The binder covers a mixed surface on a glyoxalase-like domain-containing protein from Nocardia: one face of a helix, several strands and the loops around them. Every structure and outcome here comes from computational prediction, not from measurement.

Target: MQLKEIATPQDWADTYRELFGLPYVRVTSPGYVVLPLVESVAAVNTPEPLGALVLGEMTVRGIPGPVLVREHPPRRTFLAVFDGYPDLDRTARLDRQGVDIASHRSNVILPTGFGRHTHEGRWWARAPQRDESLPLLSEIVAAVERIAS

Starting binder, a 72-residue minibinder: MTAAERRRERNRRIVAILQPRLLARSLEAFEGDVRQFLGRPPTDADIEAQSDEFAEIYAGNAIEAGYIEPDD

A model of the two together, with the target as the first chain:
Amino acid sequence: MQLKEIATPQDWADTYRELFGLPYVRVTSPGYVVLPLVESVAAVNTPEPLGALVLGEMTVRGIPGPVLVREHPPRRTFLAVFDGYPDLDRTARLDRQGVDIASHRSNVILPTGFGRHTHEGRWWARAPQRDESLPLLSEIVAAVERIAS
Amino acid sequence: MTAAERRRERNRRIVAILQPRLLARSLEAFEGDVRQFLGRPPTDADIEAQSDEFAEIYAGNAIEAGYIEPDD
């Protein structure tokens, strides 16, 4: 079955969990599919222009993992394995670039379609792949810091 | 004041600067989702009406472990 044939939010949630290994993905109100940022899952959020450069840097360095784009406001979200927060000084420098780290009290809305015109206003700049591990948070933060320096 | 107390005060000041900025970005994200859901720019009334629908998604955005005071 091609992924384009997944019809319901629950089918998408099952696919994200079972095929792509994204834990605890579930349907929530108002019918969106969400990845809760619990335990070892975290995310880095950037403004879209910076995020495009960061994805390029990650690609050059061989850092894998899915990268989400949201339309309103235009931002990128980099899914990661949590391996610790940067210290407060680094966090403040990231903040000045519009970059934040989402943690165990947040959720990430996932697209339930392919292409850029999903009803959630999200799409994959780099799609998750079967059996692909998420990169470490520290690897993504380092890539951001290299671009923004 | 001790070195530990000075570090806690400095961290508190940093967190006090960062928390409203993080909250503002989170609110912008939430309002963007309401816009996407409605298919039009939301009013203040729309934001209020949709807050319960999105509350589960955006719960906890105001507090991150890295921004909490060190004595937790």

Each step makes replacements in the baseline, the best design so far, and compares the result with it.

## Step 1: positions 21 and 65

Q: What does R21->Q + A65->I do to the starting binder?

A: The variant is far inferior by the score and has no reliable pose, so the baseline stays. R21, in the binder's second helix, forms a salt bridge with target D95, which neutral glutamine cannot do. A65, in the third helix, has no stable contact. The lost charge is a plausible cause, but the bulkier isoleucine could also matter.

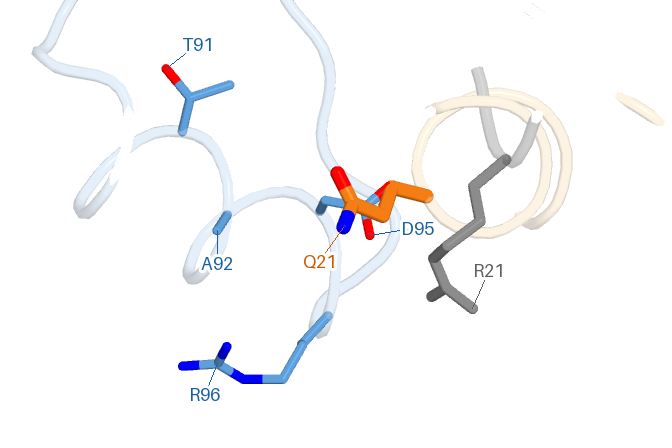
R21->Q overlaid on the earlier design's pose near target D95 and R96, with the old side chain gray, the new one orange and target residues blue. Dashes in these pictures mark polar contacts in a single prediction; a bond that most other predictions lack is treated as absent in the text.

## Step 2: positions 22 and 32

Q: How does L22->K + G32->A, both in the second helix, compare?

A: It is about level by the score and is not kept. L22 rests against target D100, whereas lysine hydrogen-bonds to the backbone of target I101. Alanine's methyl group settles on target H72, which glycine only grazes, while binder R35 loses its contact with that histidine. The gains and losses may cancel.

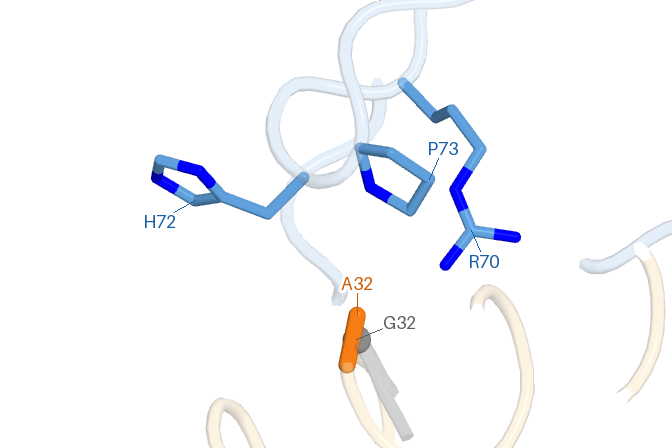
G32->A beside target R70, H72 and P73.

## Step 3: positions 29, 45 and 69

Q: What follows from A29->E + A45->E + E69->S?

A: By the model, binding is about as likely as before, and the baseline stands. E29, in the second helix, retains alanine's backbone hydrogen bond to target R70 and adds salt bridges to target R70 and R75. Positions 45 and 69 make no lasting contact in either form. An acid suits these arginines, but the cost of stripping water from charged groups may offset the gain.

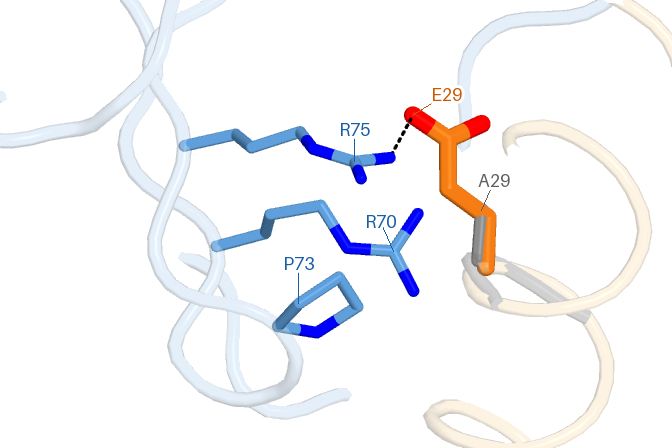
A29->E with target R70, P73 and R75.

## Step 4: positions 29, 32 and 64

Q: How does A29->E + G32->A + E64->L fare?

A: The model finds it much less likely to bind and cannot place it with confidence, so it is dropped. E64, in the third helix, hydrogen-bonds to the side chain and backbone of target S103, which leucine's side chain cannot do. The other two replacements each appeared in a neutral variant, making E64->L the main suspect, although those two could be incompatible together.

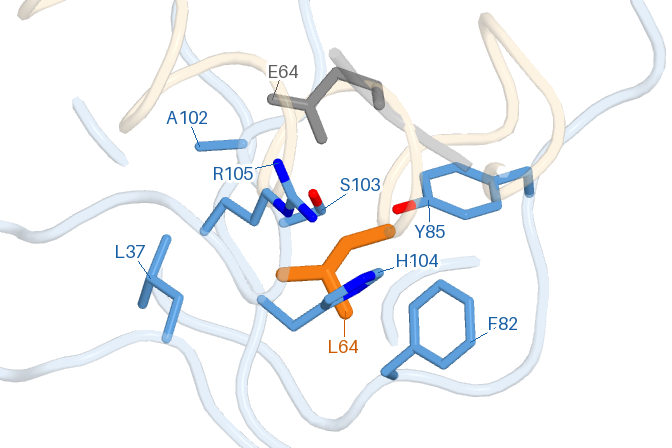
E64->L overlaid on the earlier design's pose near target Y85, S103 and H104.

## Step 5: positions 21 and 25

Q: What is the effect of R21->M + R25->K in the second helix?

A: The result is far inferior by the score, lacks a dependable pose and is discarded. Binder R25 bridges target D95 and D100, and R21 also pairs with D95. Methionine has no charge, while lysine keeps the charge but lacks arginine's broad hydrogen-bonding group. Together they probably serve this acidic patch poorly.

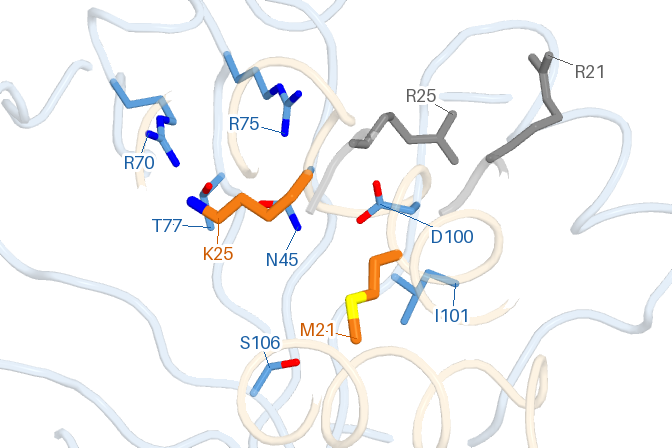
R25->K and R21->M overlaid on the earlier design's pose, with target R70, R75 and D100.

## Step 6: positions 14 and 61

Q: How does the binder respond to I14->F + N61->Y?

A: Binding becomes much less likely, by the model, and no trustworthy pose emerges. The baseline is retained. I14, in the first helix, lies against target L88, and N61, in the third, hydrogen-bonds to target S106. Either new ring might crowd its site, but the two effects cannot be separated.

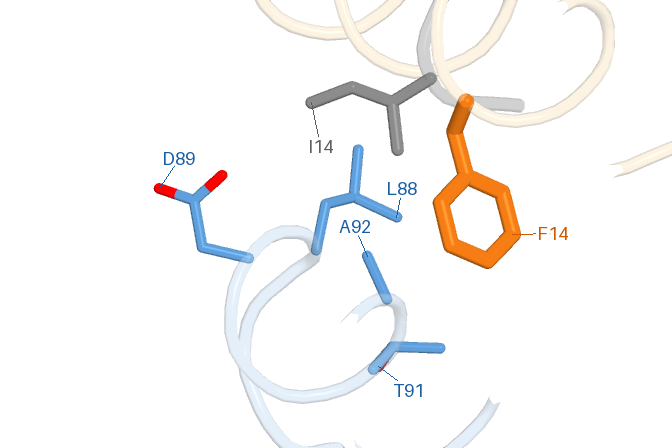
I14->F overlaid on the earlier design's pose near target L88, D89 and A92.

## Step 7: positions 15 and 21

Q: What happens with V15->T + R21->M?

A: By the score it is far inferior, with an uncertain placement, and it is set aside. Threonine puts a hydroxyl where V15, in the first helix, makes a hydrophobic contact with target L88. Methionine again removes the charge facing target D95. Every variant lacking R21 so far has lost heavily, though each carries another replacement.

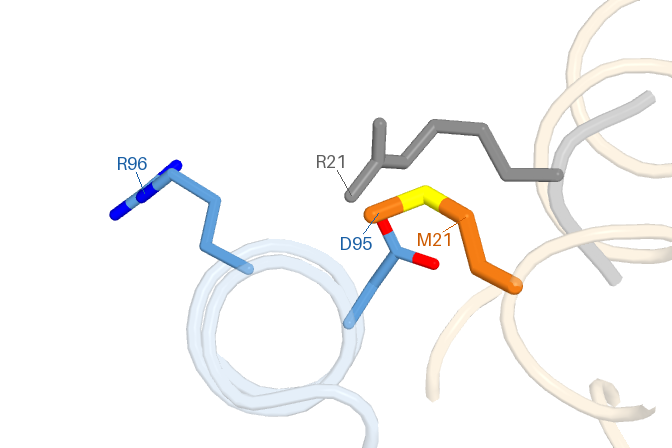
R21->M overlaid on the earlier design's pose beside target D95 and R96.

## Step 8: positions 22, 28 and 36

Q: Where does L22->A + E28->L + Q36->R, all in the second helix, stand?

A: It is much less likely to bind, by the model, which finds no convincing pose, so nothing is carried forward. Alanine shortens the side chain touching target D100, and leucine cannot keep E28's salt bridge to target R75. Arginine adds length and charge where Q36 meets the target's H119–G121 loop. Any of the three could be responsible.

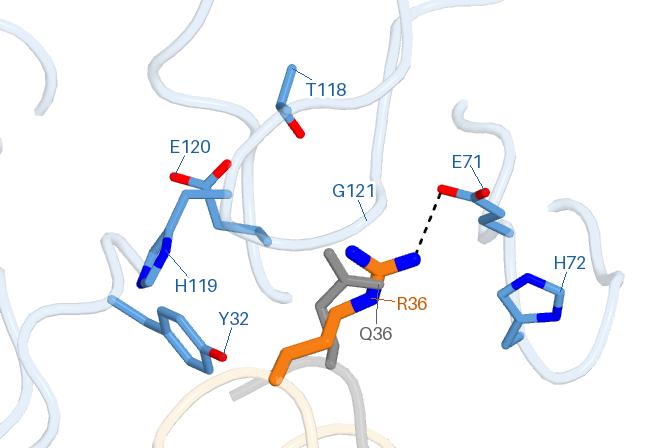
Q36->R near target H72, H119, E120 and G121.

## Step 9: positions 36, 53 and 65

Q: What does Q36->Y + E53->I + A65->P do?

A: This variant is superior by the score and becomes the baseline. Y36 still lies along the target's H119–G121 loop and, in place of glutamine's hydrogen bond to H119, forms one to target E71 while also touching target H72. A ring tipped with a hydroxyl seems suited to spanning these two loops.

In the third helix, I53 trades glutamate's hydrogen bonds to target S29 for hydrophobic contact with target P30 and Y32, which binder F54 leaves. P65 has no persistent contact. The credit belongs to the set as a whole.

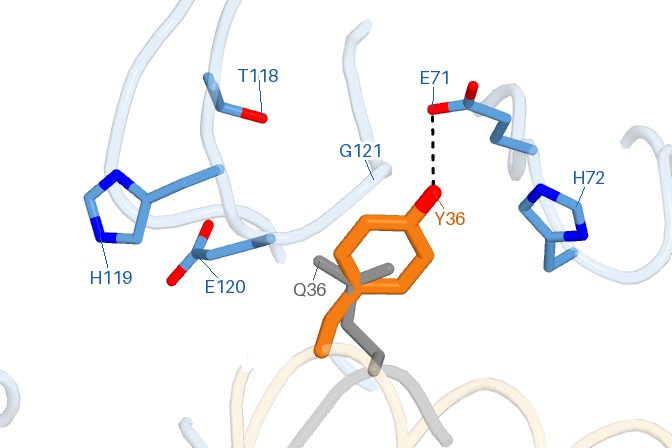
Q36->Y among target E71, H72 and T118 to G121.

## Step 10: positions 38 and 65

Q: How does L38->H + P65->A compare with that baseline?

A: The model rates it more likely to bind, and both replacements are carried forward. The binder shifts on the target, and the restored A65 now touches target Y85. Binder R10, N11 and I14 let go of the target helix, while L18 meets target L88 and Q19 meets target T91 and D95.

Removing proline may let the third helix end more regularly. Position 38, in the second helix, has no stable contact before or after, so the contacts do not explain its part.

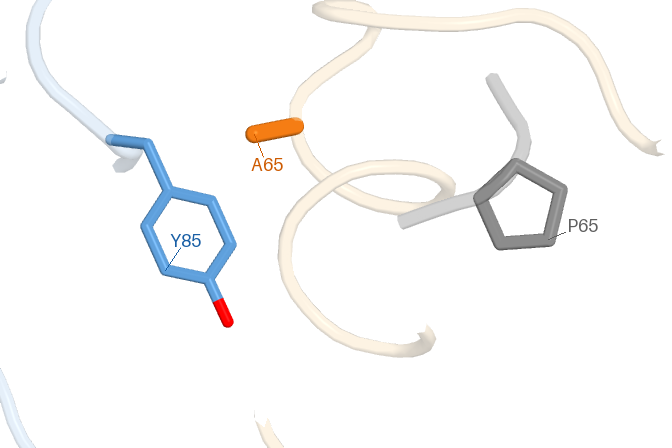
P65->A beside target Y85, with the old binder overlaid on the new pose.

## Step 11: positions 32 and 65

Q: What comes of G32->D + A65->K?

A: The pair is far inferior by the score and is not adopted. D32 presses on target H72 and P73, which glycine scarcely reaches, and K65 touches target Y85 as alanine does. Binder I57 loses its backbone hydrogen bond to target R105. Charged groups may sit poorly against these rings, though the contacts give no clear cause.

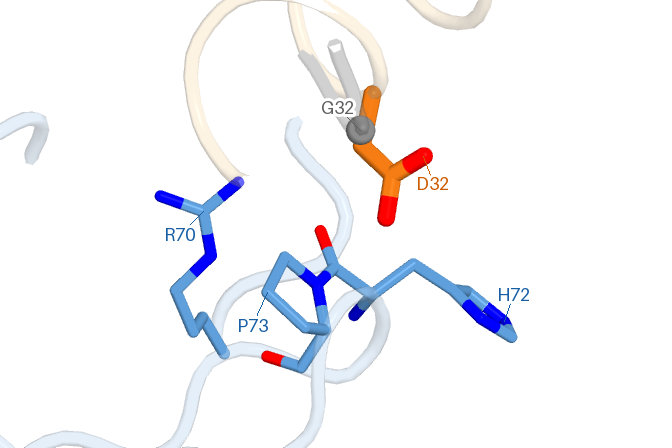
G32->D beside target R70, H72 and P73.

## Step 12: positions 21, 22 and 25

Q: How does R21->H + L22->Y + R25->H perform?

A: Binding is much less likely, by the model, and the pose is unresolved, so the baseline holds. There, the backbones of binder R21 and L22 hydrogen-bond to target D95, while R25 forms salt bridges to target D95 and D100 and hydrogen-bonds to the backbone of D95 and G98. Shorter, mostly neutral histidine is unlikely to sustain this network, and tyrosine may crowd it.

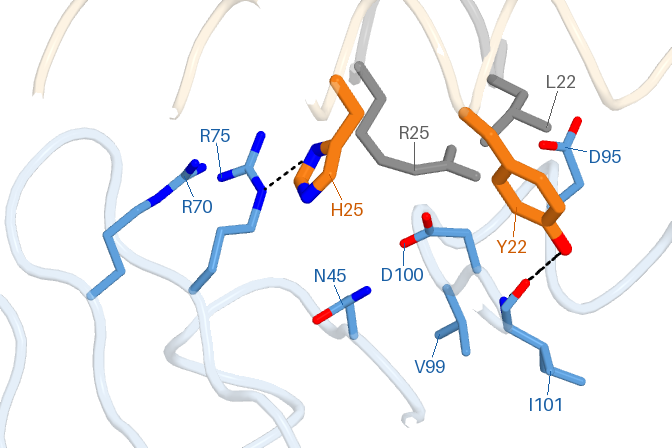
R25->H and L22->Y near target R75, D95 and D100.

## Step 13: positions 36 and 38

Q: What is the result of Y36->Q + H38->L?

A: By the score, the variant is far inferior and is passed over. Y36 now hydrogen-bonds to the backbone of target T118, H119 and G121. Glutamine keeps only the T118 bond and no longer touches target H72 or H119. The pose shifts, and binder Q19 leaves the target helix.

The variant is the starting binder with only I53 added, so that isoleucine is not enough to match the baseline. The contacts point to Y36, but a role for H38 remains possible.

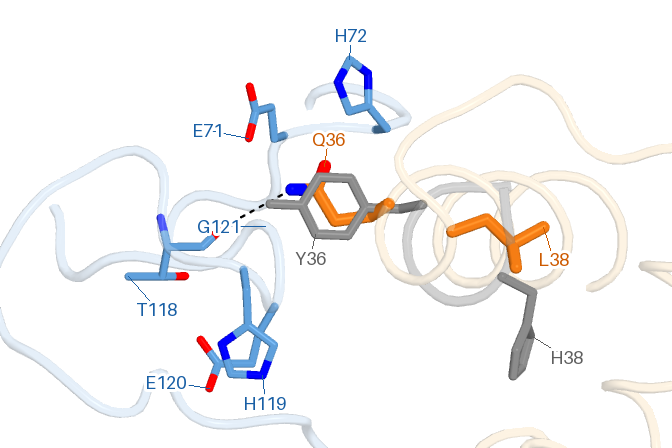
Y36->Q and H38->L, with target H72 and T118 to G121.

## Step 14: positions 19, 29 and 32

Q: What does Q19->H + A29->Y + G32->H bring?

A: The model judges it much less likely to bind, leaving the baseline in place. H19, in the loop after the first helix, only brushes target T91 and D95, where glutamine rests. Y29 adds contacts with target R70, P73 and R75, and H32 touches P73. Meanwhile binder R25 loses R75, and L22 loses its hydrogen bond to D95. The new rings may displace more useful interactions than they supply.

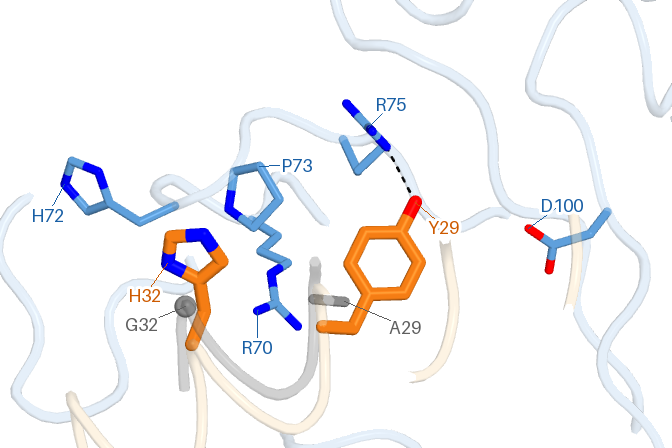
A29->Y and G32->H near target R70, P73 and R75.

## Step 15: positions 37, 57 and 67

Q: How does F37->V + I57->S + Y67->F turn out?

A: It is far inferior by the score and is left behind. V37, in the second helix, still meets target Y32 but loses phenylalanine's contacts with target I109 and E120. S57, in the third, hardly reaches target R105, against which isoleucine lies. F67, in the final loop, keeps its packing but lacks tyrosine's hydrogen bonds to target P86 and T91. Each replacement removes something, so the loss may be shared.

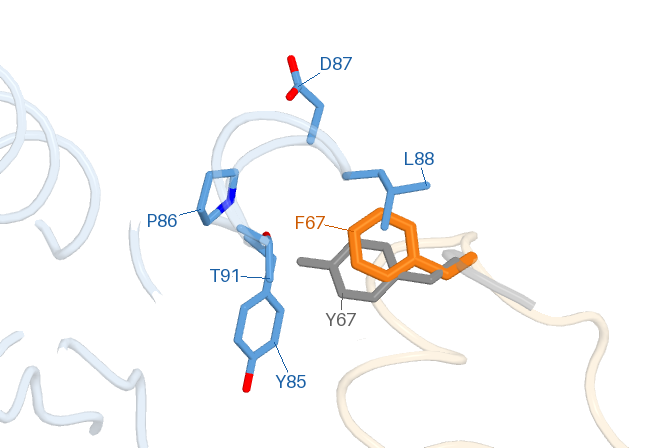
Y67->F beside target P86, D87, L88 and T91.

## Step 16: positions 18, 21 and 65

Q: What happens under L18->N + R21->L + A65->L?

A: The variant is much less likely to bind, by the model, and has no credible pose, so the baseline is unchanged. Asparagine puts a polar group where L18 meets target L88. Leucine removes R21's charge near target D95 and, at position 65, adds bulk against target Y85. Each is a plausible cause.

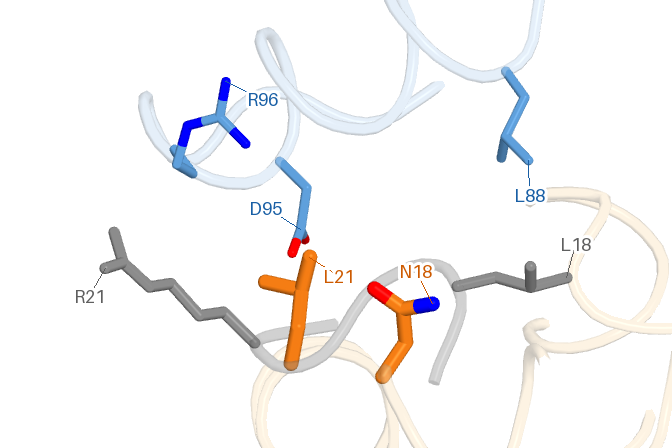
R21->L and L18->N overlaid on the earlier design's pose near target L88, D95 and R96.

## What the target wants

The best design is that of step 10, which differs from the start by Q36->Y + L38->H + E53->I. It is far superior to the start by the score, and its interface is predicted with confidence.

Final binder: MTAAERRRERNRRIVAILQPRLLARSLEAFEGDVRYFHGRPPTDADIEAQSDIFAEIYAGNAIEAGYIEPDD

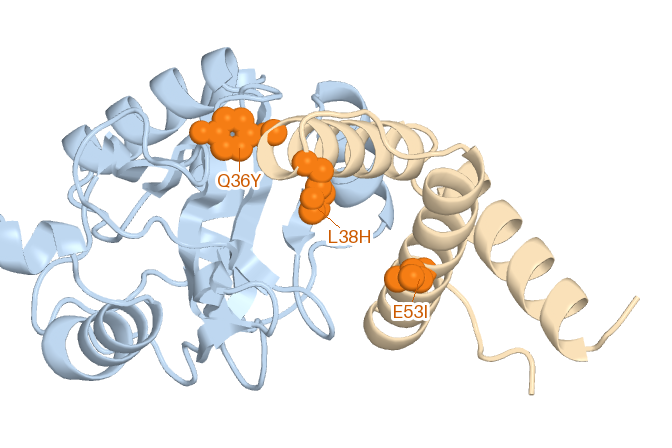
The whole final complex, with the target pale blue, the binder pale orange and side chains that differ from the start as orange spheres.

Because replacements always came in groups, preferences at single positions are inferences. The predictions favor a second helix with complementary charges: arginine at 25 for target D95 and D100, and acids at 28 and 33 for target R75, R70 and R122. They also favor arginine at 21, although its salt bridge to D95 is absent from the final pose and returns in several inferior variants.

The favored aromatic residues are binder Y36 against target H72 and the T118–G121 loop, F37 over target Y32 and I109, and Y67 with its hydroxyl reaching target P86 and T91. Binder L18 and I57 supply aliphatic packing against target L88 and R105, and E64 hydrogen-bonds to target Y85 and H104. H38 and I53 belong to the best design but have no stable contact in its pose.

Small residues are the safest choice at binder positions 29, 32 and 65. The predictions argue against crowding those sites, replacing R21 or R25, shrinking F37 and I57, or removing the polar groups at 64 and 67.